# Fitting a minibinder to a DUF3939 protein

The starting design is a 91-residue helical minibinder, set against a DUF3939 domain-containing protein from Bacillaceae. Every structure and outcome here comes from a prediction, so the effects on binding are informed guesses rather than measurements.

Target sequence: MFWKRKRKKEEEEERNQQEIDVSIDEVRQAIKQCASDMPMGISLRSLVNDDHSINFKLLKNILKGIPKQKFYMSKETFEVFEDAEKAKTIDKVQVAVDQYISEKNEIPVIPGEPTFRISYFLIKEYLHHEQPDYPLYIDPNDRLVTHRRPNQ

Starting binder: PSREEKLREFVRILREYFPKNPDVRDVADRPESDPEVAAFLYDMLSQFEDVVEEREEELGREVSLDDIVRERRHRIKRKIPRFLKELARRQ

The binder's fourth helix supplies most of the interface. Its R72 and R75 hydrogen-bond to the backbone of a target loop running from M38 to S43, H74 rests against the target's F78, and R73 and K77 form salt bridges with the target's D98 and D142, respectively. From the binder's third helix, M44, Q47 and F48 gather around the target's M40. Binder residues 16 to 20, at the end of the first helix and in the loop after it, meet a second patch made of the target's P140, D142 and R143.

## Around the target's M40 and R143

The first variant, F48L in the third helix, is predicted to be tolerated, ranking level with the start. Leucine lies against the target's M40 just as phenylalanine does, which suggests that this hydrophobic contact does not need an aromatic ring. The starting design remains the running best.

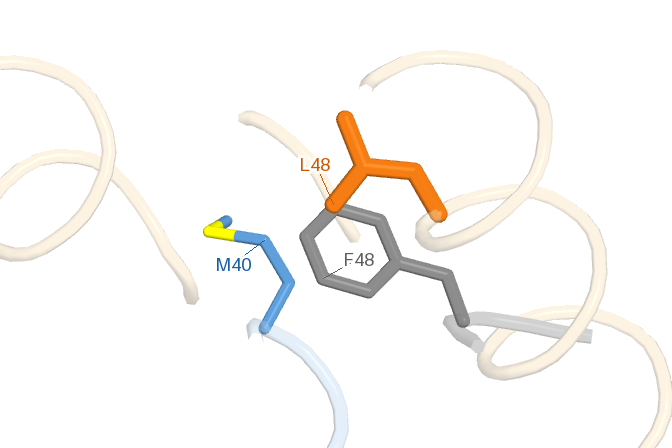
F48L beside the target's M40, with the old side chain in gray, the new one in orange and the target in blue. Dashes in these pictures mark polar contacts in a single prediction; the description keeps to bonds found in a majority of the models.

Y17L, in the first helix, ranks worse. The tyrosine leans on the target's R143, and with leucine the binder can no longer be placed reliably. A broad aromatic ring may be a better partner for arginine than a small branched side chain.

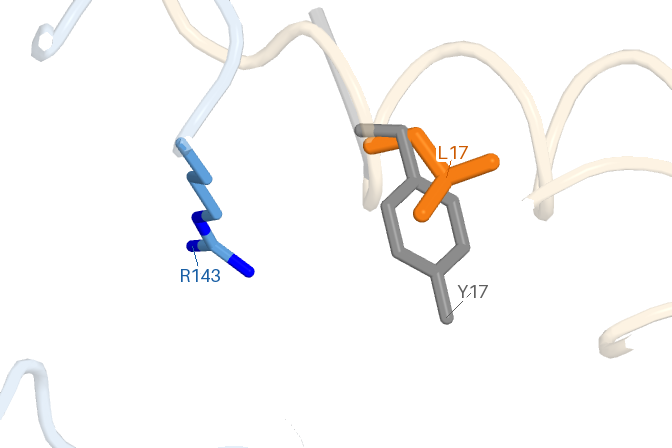
Y17L with the target's R143.

With R72T, in the fourth helix, the modelled interface deteriorates. The arginine donates hydrogen bonds to the backbone of the target's M40 and G41. Threonine is polar but probably too short to reach them, although the variant's pose is too uncertain to confirm this.

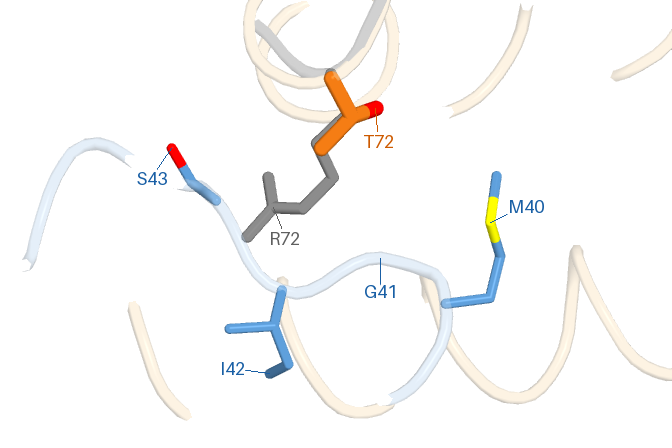
R72T alongside target residues M40 to S43.

Q47L, in the third helix, is predicted to be severely damaging. Glutamine both touches the target's M40 and hydrogen-bonds to the backbone of M40 and G41. Leucine's side chain cannot make such bonds, a plausible reason why no dependable binding arrangement emerges.

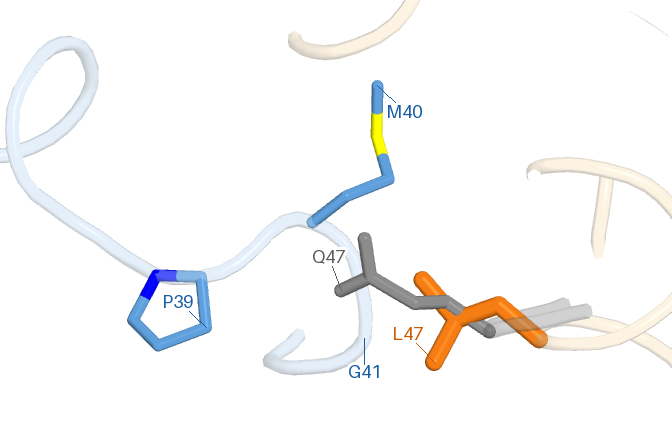
Q47L next to the target's P39, M40 and G41.

R72I ranks far worse than the start, which is still the running best. Isoleucine has neither the reach nor the donors that arginine brings to the target's M40 and G41, and the binder's placement is again uncertain. Together with R72T, this points to a need for a long, polar side chain.

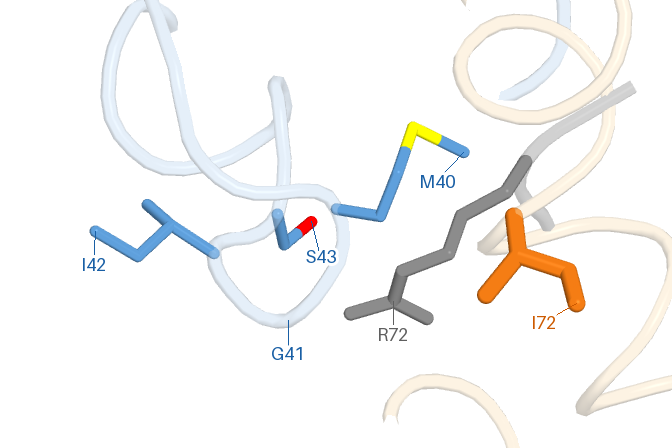
R72I laid onto the earlier design's pose, with target residues M40 to S43.

## The fourth helix and the binder's first loop

With R75Q, the modelled interface improves. Arginine bonds to the backbone of the target's A35, M38, P39 and I42, whereas glutamine bonds to that of I42 and L44 and nestles against M40, S43 and L44. Nearby, the binder's K79 picks up hydrogen bonds to the target backbone at S36 and M38, while R72 loses its bond to G41. Glutamine's compact amide can both donate and accept hydrogen bonds, which may suit this loop better. R75Q becomes the running best.

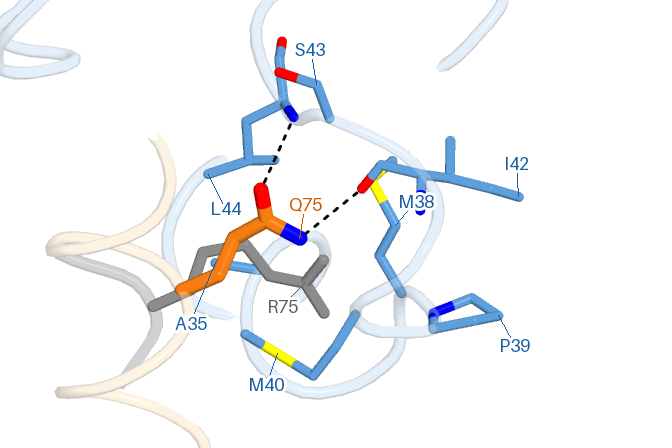
R75Q among the target's A35 and residues M38 to L44.

Adding P19K, in the loop after the first helix, is predicted to be damaging. Proline sits against the target's R143, but lysine only grazes N141. The binder's F18 and K20 also lose their contacts with the target's D142 and P140, and gains such as a salt bridge from binder E16 to target R143 apparently do not compensate. Proline's rigidity may help hold this loop in shape.

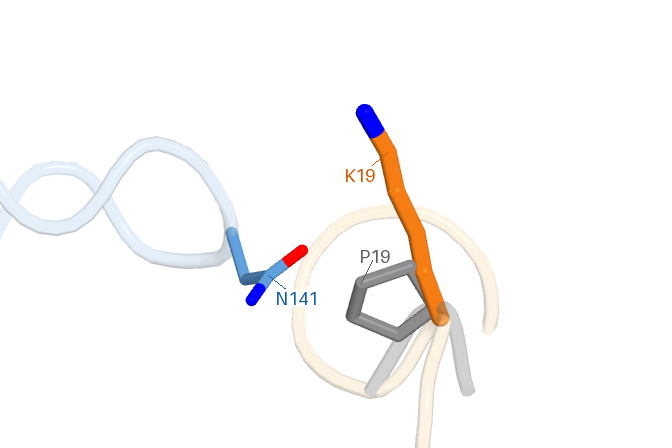
P19K near the target's N141, with the old binder laid onto the new pose.

R78M, in the fourth helix, leaves the ranking essentially unchanged. Methionine keeps arginine's contacts with the target's K32 and A35 and removes a positive charge from beside that lysine. Easing a repulsion sounds useful, but it brings no clear benefit here, and the running best keeps R78.

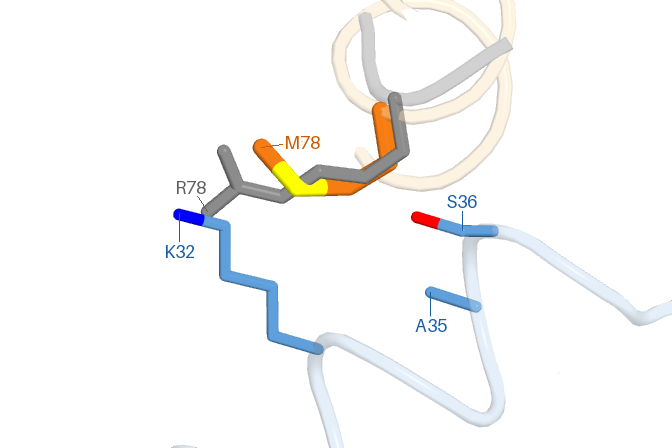
R78M facing the target's K32, A35 and S36.

## The backbone of the target's M40 loop

K79Y, also in the fourth helix, ranks worse. Lysine hydrogen-bonds to the backbone of the target's S36 and M38; tyrosine bonds to that of M38, P39 and M40, and both lie against M40. Since hydrogen bonding survives, the cost may come from losing the link to S36, or from losing a positive charge where a target helix ends and exposes its carbonyl oxygens.

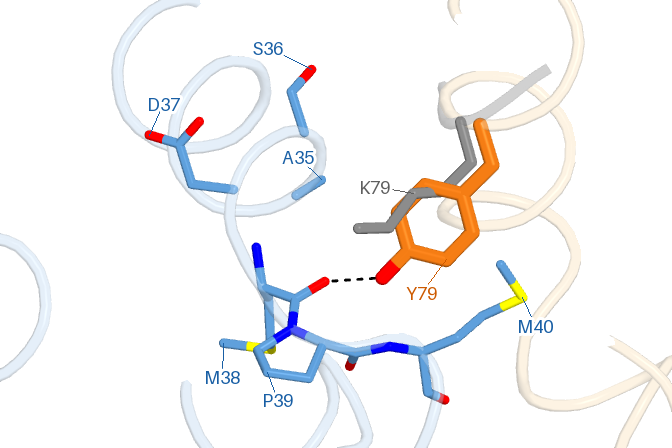
K79Y with target residues A35 to M40.

The modelled interface deteriorates sharply with K79F. Phenylalanine cannot replace lysine's bonds to the target backbone, and the prediction yields no trustworthy pose. Tyrosine differs only by a hydroxyl and fares less badly, so a hydrogen-bond donor appears to matter at this position.

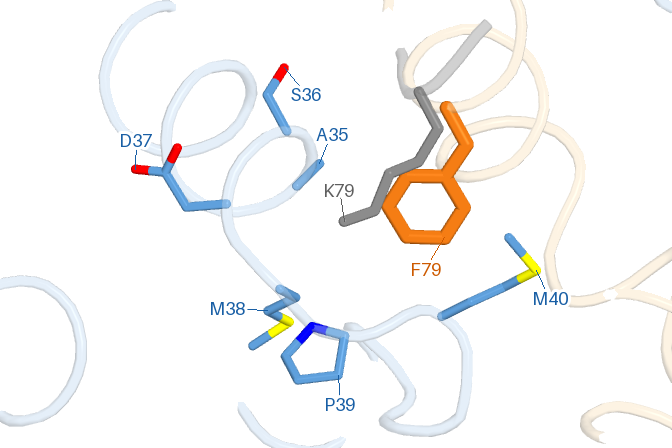
K79F beside the target's A35 to M40 stretch.

Q47Y is predicted to be damaging. Tyrosine maintains contact with the target's M40 but gives up glutamine's hydrogen bond to its backbone. As with leucine, a nonpolar surface seems a poor substitute for a well-placed amide. The running best still carries R75Q alone.

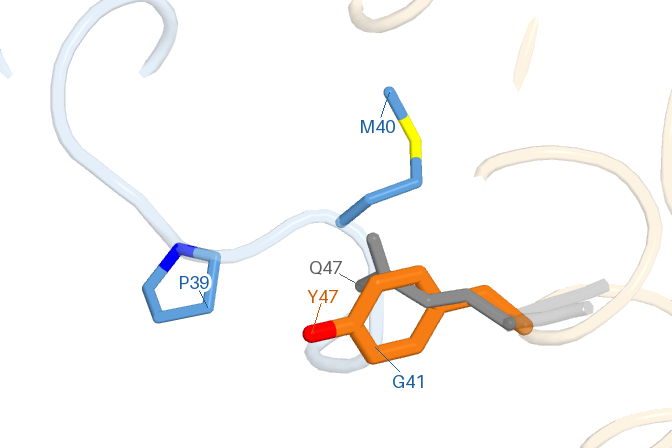
Q47Y with the target's P39, M40 and G41.

## The target's I31 to S36 helix and the binder's periphery

H74F, in the fourth helix, ranks far better. Histidine touches the target's L44 and F78; phenylalanine keeps those contacts and extends to I31, K32 and A35 on a target helix. This patch is largely hydrophobic, and a larger, nonpolar ring probably fills it more completely. The charge of the binder's R78 also no longer sits close to that of the target's K32. The running best is now H74F+R75Q.

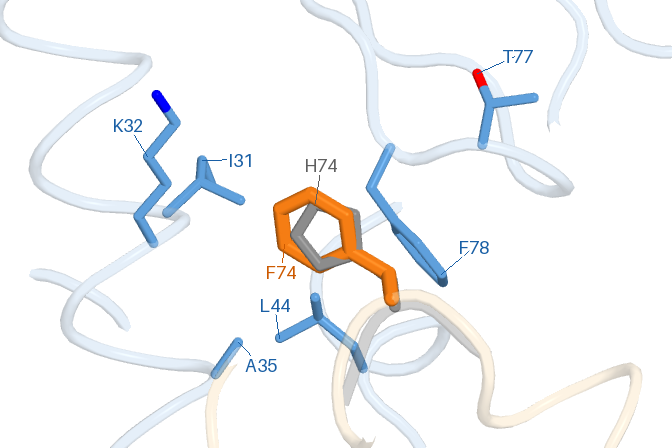
H74F among the target's I31, K32, A35, L44, T77 and F78.

S46D, in the third helix, is predicted to be tolerated, with no real change in rank. Neither serine nor aspartate makes a consistent contact with the target, so the added charge presumably has little to act on. The mutation is not carried forward.

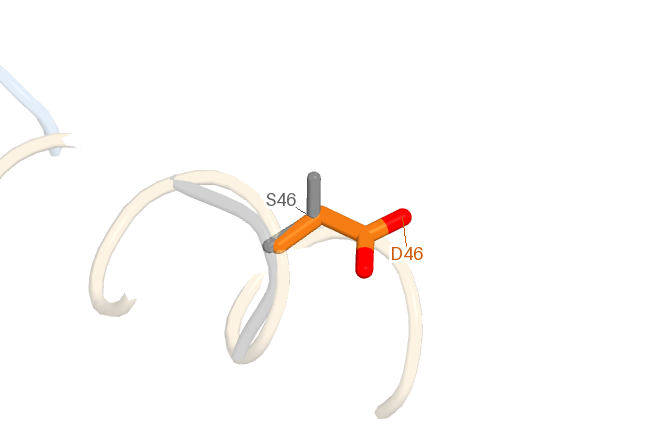
S46D, with no target residue close enough to be drawn.

R78M, this time on top of H74F+R75Q, is predicted to be advantageous. Both arginine and methionine rest on the target's K32, A35 and S36, so the contacts do not explain the gain, and the close pairing of like charges is already gone. One possibility is that methionine complements F74, which now reaches the same target helix. Whatever the cause, a mutation that is neutral beside H74 helps beside F74, and it joins the running best.

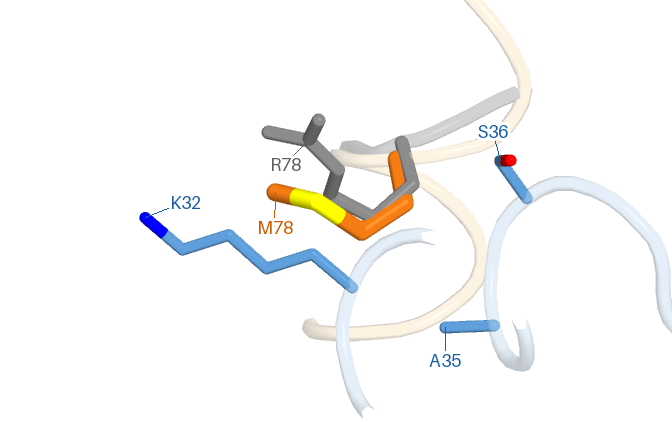
R78M with the target's K32, A35 and S36.

## Beside the target's N141 and D142

F18Y, in the binder's first loop, ranks about the same as the running best. Either ring lies against the target's D142, and the added hydroxyl finds no hydrogen-bond partner on the target. F18 stays.

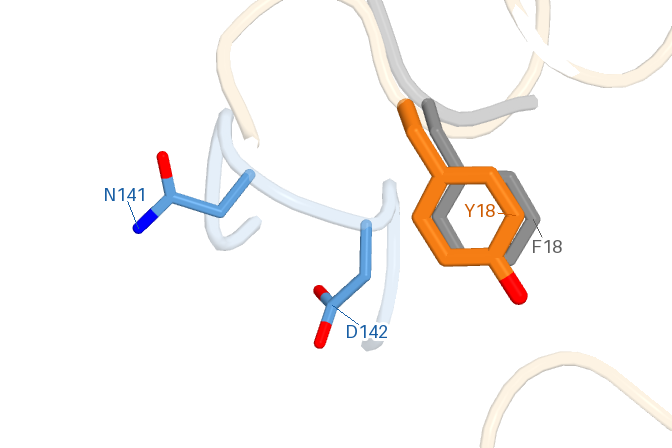
F18Y near the target's N141 and D142.

With N21H, in the same loop, the modelled interface holds steady. Histidine retains asparagine's contact with the target's N141, and their backbones now share a hydrogen bond. Neighbouring loop residues gain contacts while the binder's K77 loses its packing against the target's D142. These changes bring no clear net advantage, and N21 is kept.

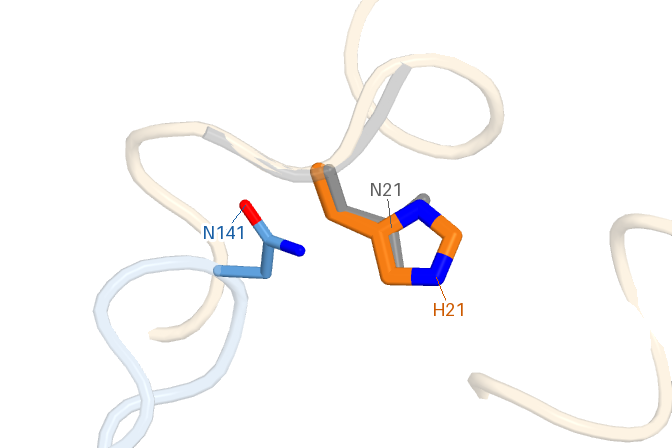
N21H beside the target's N141.

## The whole interface

The best design overall is H74F+R75Q+R78M. It ranks far better than the start, its interface is predicted with confidence, and all of its mutations lie in the fourth helix.

Final binder: PSREEKLREFVRILREYFPKNPDVRDVADRPESDPEVAAFLYDMLSQFEDVVEEREEELGREVSLDDIVRERRFQIKMKIPRFLKELARRQ

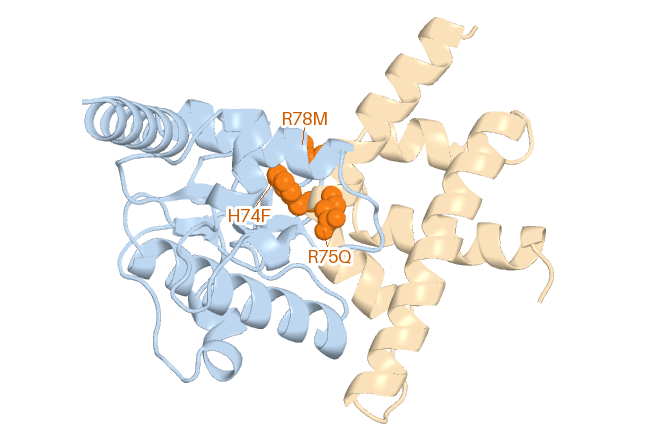
The final complex, with the target in pale blue, the binder in pale orange and the side chains of H74F+R75Q+R78M as orange spheres.

The predictions favor a binder that pairs hydrophobic packing with well-placed hydrogen bonds to the target's backbone. Phenylalanine at binder position 74 suits the patch formed by the target's I31, A35, L44 and F78, and once it is present, methionine is preferred to arginine at 78. Around the target's M40 loop, the favored binder side chains are polar: glutamine at 47 and 75, a long arginine at 72 and lysine at 79. Position 48 accepts either phenylalanine or leucine. The salt bridges from binder R73 and K77 to target D98 and D142 persist, though no variant tests them.

The changes to avoid, on these predictions, are putting hydrophobic or aromatic residues at binder positions 47 and 79, shortening R72 to a branched residue, and trading Y17 for leucine or P19 for lysine. The target's M40 may look like an invitation to add hydrophobic bulk, but the backbone around it appears to need polar partners.